# Side-chain replacements in a minibinder against an alphaproteobacterial response regulator

The target, a response regulator from Alphaproteobacteria: MTDNAQSIRVLVAEDDDLLLQLLEHKLIQQGYAVTCVEDGEHALDAARADKPDLIVLDGMMPGMDGFDVLRNLKEGDDTRDIPVVMLTARVMERDIVNGLTLGAEEYLVKPFMPEELVVRIKRLIDSKVRK

The starting binder, 89 residues long: SYEEILETARKWGKKYFEEARRMRKEARRMAKEEGLTPEELKEELDEADYYEEVKLDLIILLLILIKGLDEKSAKEMVEQVKEDLKDLR

Co-folded model of the target and the binder:
Amino acid sequence: MTDNAQSIRVLVAEDDDLLLQLLEHKLIQQGYAVTCVEDGEHALDAARADKPDLIVLDGMMPGMDGFDVLRNLKEGDDTRDIPVVMLTARVMERDIVNGLTLGAEEYLVKPFMPEELVVRIKRLIDSKVRK
Amino acid sequence: SYEEILETARKWGKKYFEEARRMRKEARRMAKEEGLTPEELKEELDEADYYEEVKLDLIILLLILIKGLDEKSAKEMVEQVKEDLKDLR
């Protein structure tokens, strides 16, 4: 079955609905199938249910924060191989180190240009497909 | 229309300026009640200013990418929004 089965599936977890809308718009333009969630518990649920090809994950969300989500994803056998791009606040180098220590593949410091996210996603997808 | 887009931008701006104002209010409350140093208070207020700056850039991007404005028009519209809402800052 090949009807769009090759579409790359991206899960985006971000609690700012306007940023989420912008990211969804931009990623759909790239041909990705996008699922959006607004908190960490829904992000974990969606990752486990849908097993996306890549996750974009805000470090700060209400309830379970993004670093807790990242930890759970990398501890799970079914989800640890899904690449994660963290969106972090510019101020805290510690958040970047935490994300990399927990196994995030990339990070972006807010504010960022949507094209920067697109480039990083493409690089990660290309790397995963080659393997 | 231009007026509909501007009204939308005002609503987006109001959301973010009110949040930044809440951040500043909380920072000042902490300074009075919990004893922040002047440097700690400045850091908290700088976070609110940075939040505002980031969200204004987001609005510019939304106007360009979603509403179809050119960059100059989007920036001018955000400057109008900033002026229209200056009392919330």

The target site has a nonpolar patch around Leu18, Leu19 and Leu22, bordered by Asp16, Asp17, Gln21 and His25. It extends to the target's Arg90 and the stretch from Lys110 to Pro114. The binder faces it with helices 1 and 2.

All structures and binding outcomes here are computed, not measured. Each trial modifies the running best, initially the starting binder.

## Trial 1: Isoleucine in place of Lys15

Binder Lys15, in helix 1, forms salt bridges with target Asp16 and Asp17. With isoleucine, predicted affinity is far lower than for the running best. No reliable pose emerges, but losing a positive charge beside two carboxylates is a likely cause.

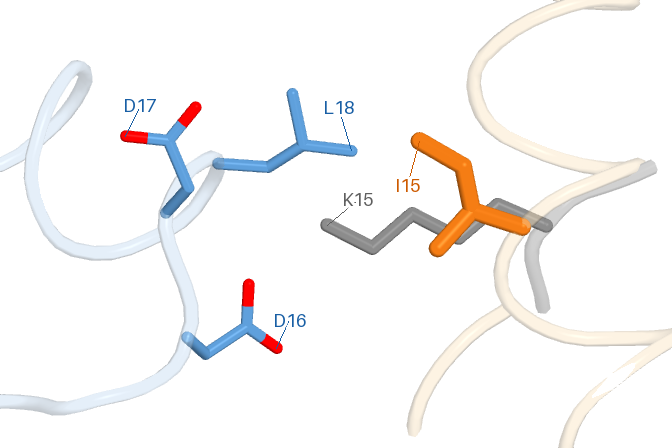
Isoleucine (orange) in place of Lys15 (gray), with target Asp16, Asp17 and Leu18 (blue). Throughout, dashed lines are the polar contacts of just the one model drawn; the text follows the consensus of the predictions, so the two can differ.

## Trial 2: Alanine in place of Leu58

Binder Leu58, in helix 2, rests against target Leu18, Leu19 and Leu22. The consequence of alanine is that predicted binding worsens. The binder's placement becomes uncertain; a methyl group is probably too short to reach these leucines.

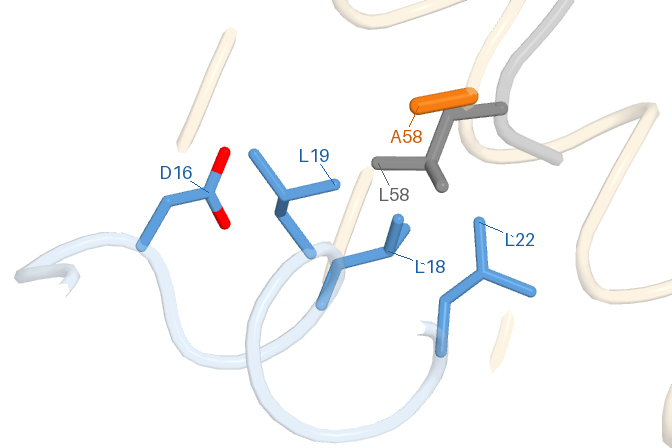
Alanine in place of Leu58, with target Leu18, Leu19 and Leu22.

## Trial 3: Alanine in place of Val54

Binder Val54, in helix 2, touches target Pro111. When it comes to alanine here, modelled binding stays about where it was. Alanine still reaches the proline, which may explain the tolerance. Target Arg90 trades its contact with binder Tyr50 for a salt bridge with binder Glu47. The replacement is not kept.

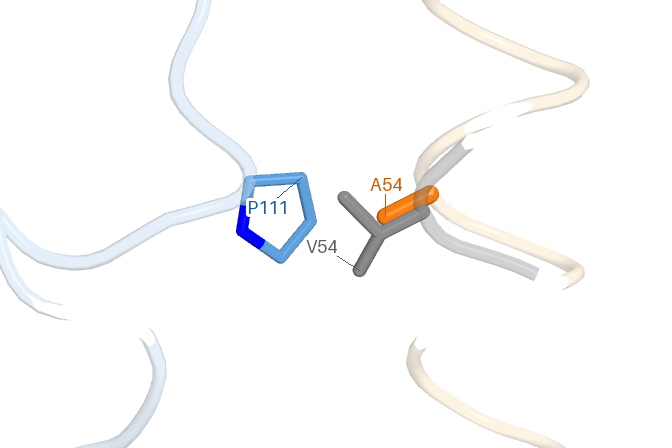
Alanine in place of Val54, with target Pro111.

## Trial 4: Isoleucine in place of Tyr16

Binder Tyr16, in helix 1, hydrogen-bonds to target Asp16 and lies against both it and Leu18. The isoleucine variant has lower predicted affinity than the running best. Its pose is unresolved, though the missing hydroxyl and ring could each contribute.

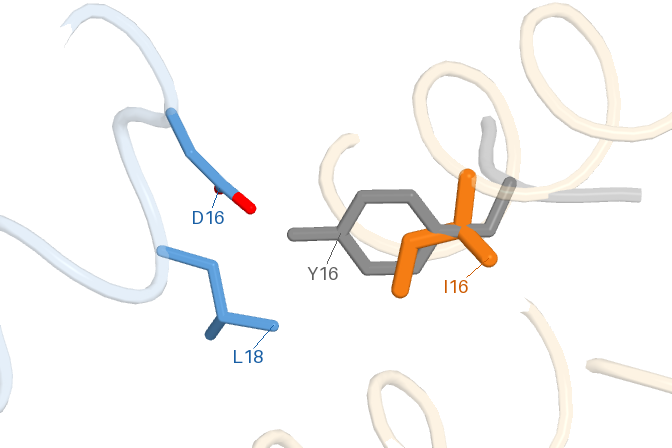
Isoleucine in place of Tyr16, with target Asp16 and Leu18.

## Trial 5: Tyrosine in place of Lys15

Binder Lys15 pairs with target Asp16 and Asp17. On replacement with tyrosine, predicted binding worsens sharply, and no dependable pose results. As with isoleucine, a neutral side chain cannot form the salt bridges, suggesting that charge matters here.

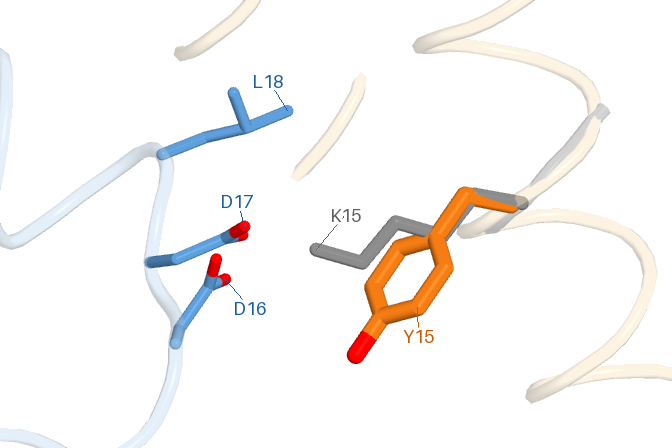
Tyrosine in place of Lys15, laid onto the earlier design's pose, with target Asp16, Asp17 and Leu18.

## Trial 6: Phenylalanine in place of Trp12

Binder Trp12, in helix 1, leans on target Leu18. With phenylalanine, predicted binding gets far better, and this variant becomes the running best.

The new ring touches target Asp17 and Leu18, and the pose shifts. Binder Asp57 reaches target Met113, while binder Leu58 leaves target Leu18 and gains Met113 and Pro114. Binder Lys15 loses its bridge to target Asp17, and binder Tyr50 leaves target Arg90. The smaller ring may let the whole binder settle more favorably.

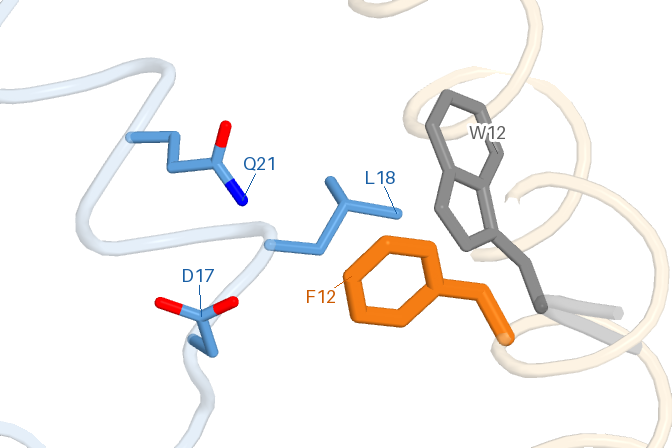
Phenylalanine in place of Trp12, with target Asp17, Leu18 and Gln21.

## Trial 7: Phenylalanine in place of Leu61

Binder Leu61, in helix 2, now contacts target Leu22 and Met113. For the phenylalanine variant, computed affinity is far lower than for the running best. The ring keeps both partners, but binder Lys15, Tyr50 and Asp57 lose their contacts with target Asp16, Pro111 and Met113, respectively. Extra bulk plausibly disturbs the fit elsewhere.

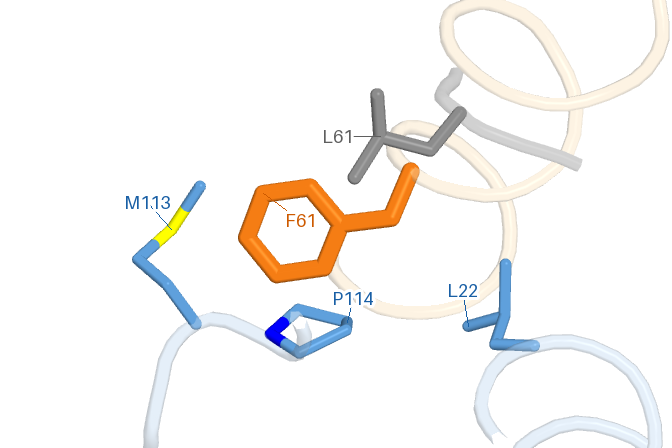
Phenylalanine in place of Leu61, with target Leu22, Met113 and Pro114.

## Trial 8: Asparagine in place of Ile66

Binder Ile66, late in helix 2, meets target Gln21, Leu22 and His25. The effect of asparagine is that predicted binding worsens greatly. The binder cannot be placed with confidence; a polar amide may substitute poorly for nonpolar packing here.

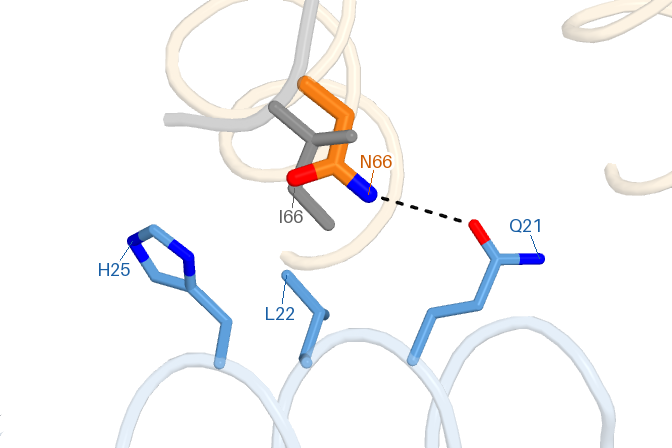
Asparagine in place of Ile66, with target Gln21, Leu22 and His25.

## Trial 9: Asparagine in place of Phe12, leucine in place of Tyr16, arginine in place of Leu61

Binder Phe12 and Tyr16 together cover target Asp16 through Leu18, while binder Leu61 touches target Leu22 and Met113. With all three replaced, modelled binding gets worse.

Asn12 only grazes target Leu18, Leu16 has no lasting contact, and Arg61 keeps both partners. Binder Lys15 also loses its bridge to target Asp16. A looser helix 1 may be responsible, but the replacements' effects cannot be separated.

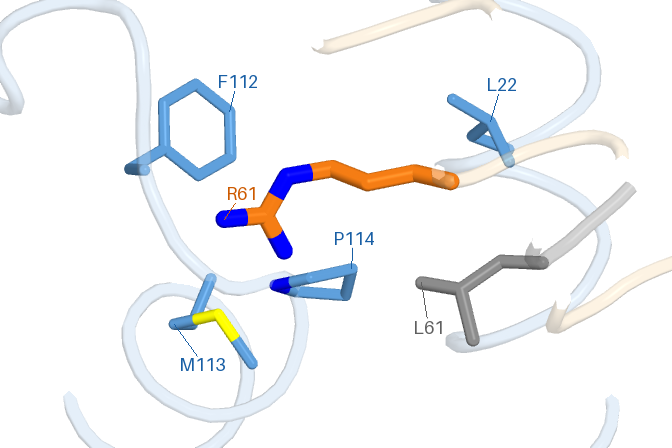
Arginine in place of Leu61, with target Leu22, Phe112, Met113 and Pro114.

## Trial 10: Aspartate in place of Glu47, phenylalanine in place of Asp57, tyrosine in place of Ile66

In binder helix 2, Glu47 brushes target Arg90, Asp57 touches target Met113, and Ile66 meets target Gln21, Leu22 and His25. This variant's predicted affinity is far below that of the running best.

Asp47 forms a salt bridge with target Arg90, and Phe57 lies against target Pro111. Tyr66 hydrogen-bonds to the backbone of target Gln21 and keeps its other partners. Binder Lys15 switches from target Asp16 to Asp17. The two larger side chains may distort the fit, though neither is tested alone.

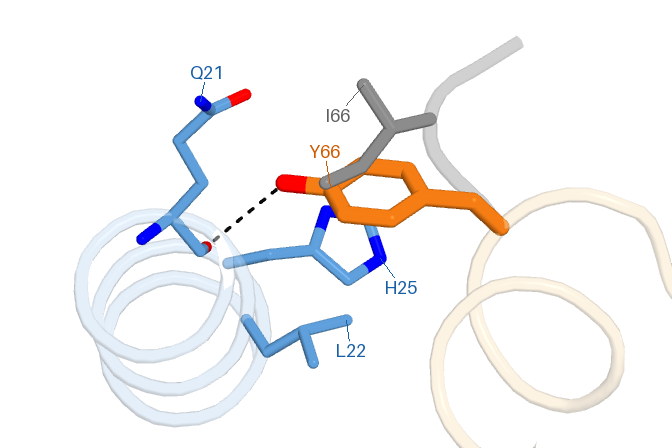
Tyrosine in place of Ile66, with target Gln21, Leu22 and His25.

## Trial 11: Tryptophan in place of Tyr16, methionine in place of Leu58, threonine in place of Leu62

Binder Tyr16 hydrogen-bonds to target Asp16. In helix 2, Leu58 contacts target Leu22, Met113 and Pro114, and binder Leu62 touches target Leu18. The joint consequence is that predicted binding worsens severely. Without a trustworthy pose, contacts cannot show which replacement is responsible.

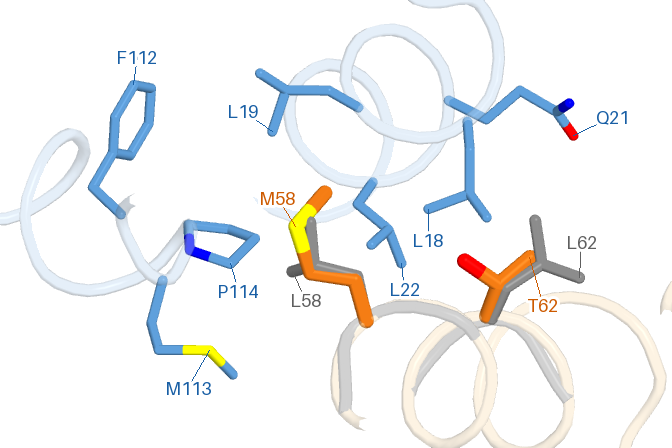
Methionine in place of Leu58 and threonine in place of Leu62, laid onto the earlier design's pose, with target Leu18, Leu22, Met113 and Pro114.

## Trial 12: Asparagine in place of Tyr16, serine in place of Lys55, phenylalanine in place of Asp57

Binder Tyr16 and Lys55, the latter in helix 2, hold target Asp16 by a hydrogen bond and a salt bridge. Binder Asp57 touches target Met113. As for this combination, computed binding gets far worse.

The pose shifts: Asn16 has no stable partner, Ser55 skims target Pro111, and Phe57 stays on target Met113. Losing two polar links to target Asp16 is a plausible cause, but is not isolated.

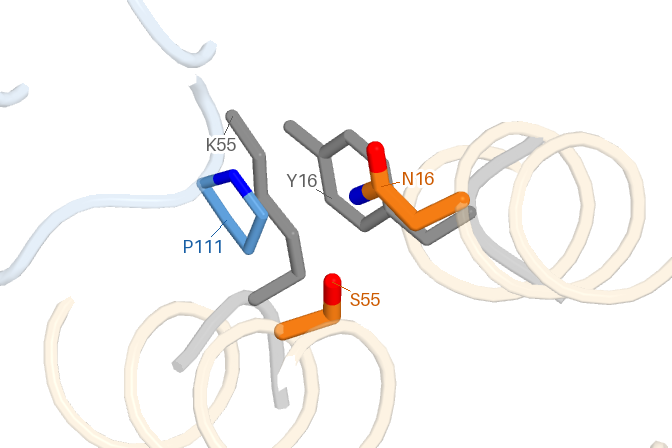
Asparagine in place of Tyr16 and serine in place of Lys55, with target Pro111 and the old binder laid onto the new pose.

## Trial 13: Aspartate in place of Glu47

Binder Glu47 makes only glancing contact with target Arg90. With aspartate alone, predicted affinity is similar to that of the running best, which stays unchanged. Asp47 gains a salt bridge to the arginine, perhaps worth little in competition with water. This points toward the other two replacements for the loss in trial 10.

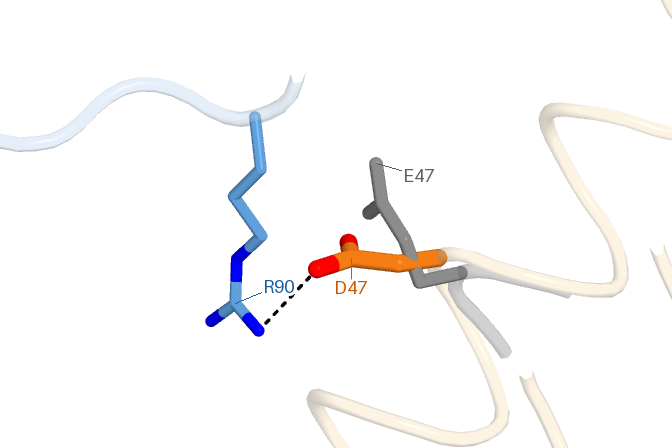
Aspartate in place of Glu47, with target Arg90.

## Trial 14: Serine in place of Ile66

Binder Ile66 sits against target Gln21, Leu22 and His25. Following replacement with serine, predicted binding worsens greatly, and the pose is uncertain. Together with asparagine, this suggests that small polar side chains cannot supply the packing needed here.

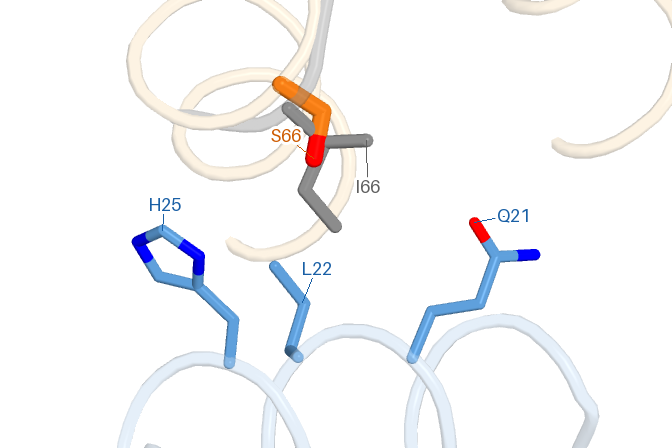
Serine in place of Ile66, with target Gln21, Leu22 and His25.

## Trial 15: Arginine in place of Phe12

Binder Phe12 covers target Asp17 and Leu18. When it comes to arginine, modelled binding gets far worse, with no well-defined pose. Despite the nearby aspartates, this position seems to favor a compact nonpolar ring over a positive charge.

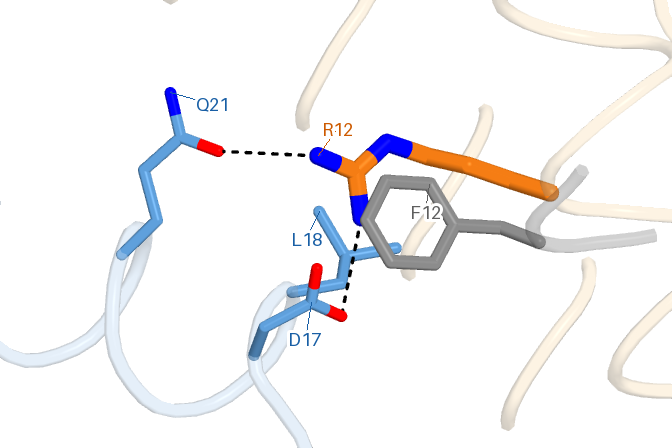
Arginine in place of Phe12, with target Asp17, Leu18 and Gln21.

## Trial 16: Glutamine in place of Leu58

Binder Leu58 contacts target Leu22, Met113 and Pro114. The glutamine variant has far higher predicted affinity and becomes the running best.

Gln58 lies against target Leu18 and Leu22 and hydrogen-bonds to the backbone of target Phe112. Binder Tyr51 and Val54 gain contacts with target Pro111 and Phe112, respectively, while binder Ile59 and Ile66 lose theirs with target Leu18 and Leu22. Glutamine probably offers the reach that alanine lacks and a hydrogen bond that leucine cannot make.

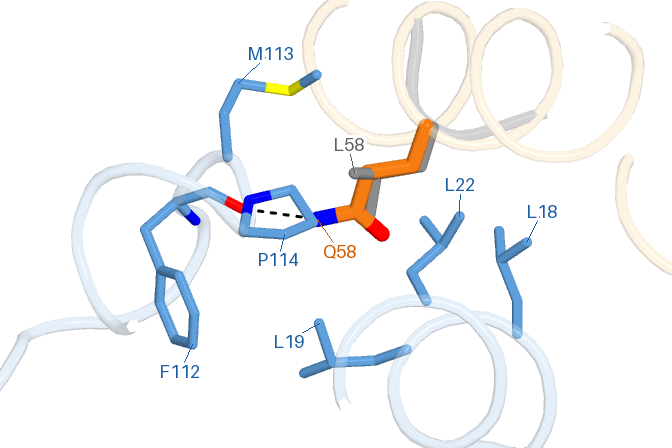
Glutamine in place of Leu58, with target Leu18, Leu22, Phe112 and Met113.

## Trial 17: Arginine in place of Lys14, phenylalanine in place of Glu47, arginine in place of Lys55

Binder Lys14, in helix 1, has no persistent target contact. Binder Glu47 now rests on target Arg90 and forms a salt bridge with it, while binder Lys55 pairs with target Asp16. The combined effect is that predicted binding improves, and all three replacements are kept.

Arg14 still has no steady partner, Phe47 lies against target Arg90 and Pro111, and Arg55 preserves the bridge to target Asp16. Binder Glu44 takes over the pairing with target Arg90. Added packing with both charges still paired may explain the gain, but no single replacement can be credited.

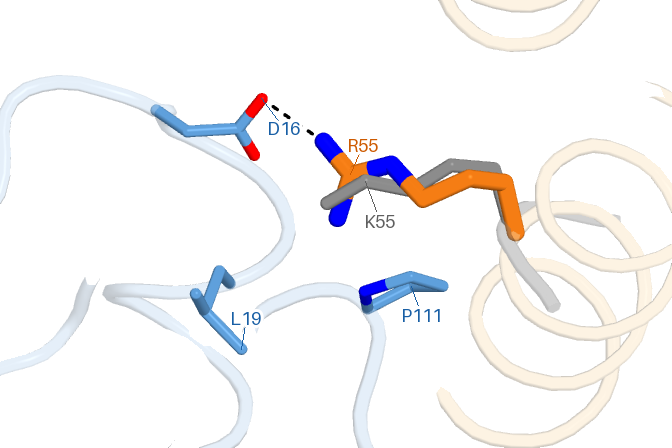
Arginine in place of Lys55, with target Asp16, Leu19 and Pro111.

## The resulting design

The best design overall comes from trial 17. It carries Phe12, Arg14, Phe47, Arg55 and Gln58, and is predicted to bind far better than the start, with a confidently modelled interface.

Its sequence: SYEEILETARKFGRKYFEEARRMRKEARRMAKEEGLTPEELKEELDFADYYEEVRLDQIILLLILIKGLDEKSAKEMVEQVKEDLKDLR

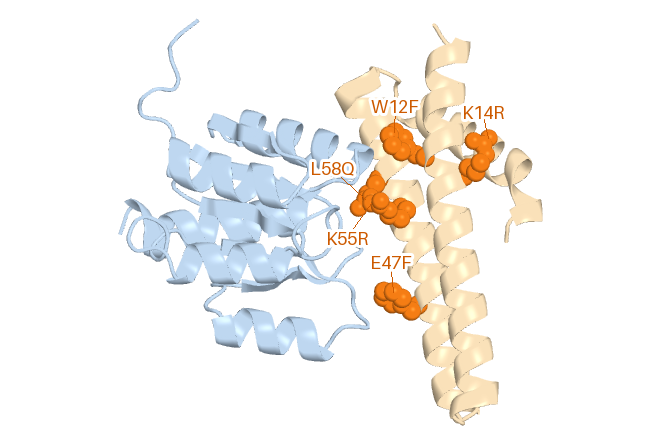
The final complex, with the target pale blue, the binder pale orange and side chains that differ from the start as orange spheres.

## What this target wants from a binder

Around target Asp16, the predictions favor positive side chains at binder positions 15 and 55 and a hydrogen-bonding tyrosine at 16. Against target Leu18, they favor phenylalanine at 12 over tryptophan or arginine. At 58 they favor glutamine, which spans the target's leucine patch to reach the Phe112 backbone, supported by medium-sized aliphatic side chains at 61 and 66. Position 54 tolerates alanine, while phenylalanine at 47 and arginine at 14 and 55 are supported only as a set.

The predictions disfavor removing the charge at 15, isoleucine at 16, alanine at 58, a bulky ring at 61 and small polar residues at 66. They also caution against judging a replacement by one new contact: an extra salt bridge to target Arg90 alone leaves expected binding about the same.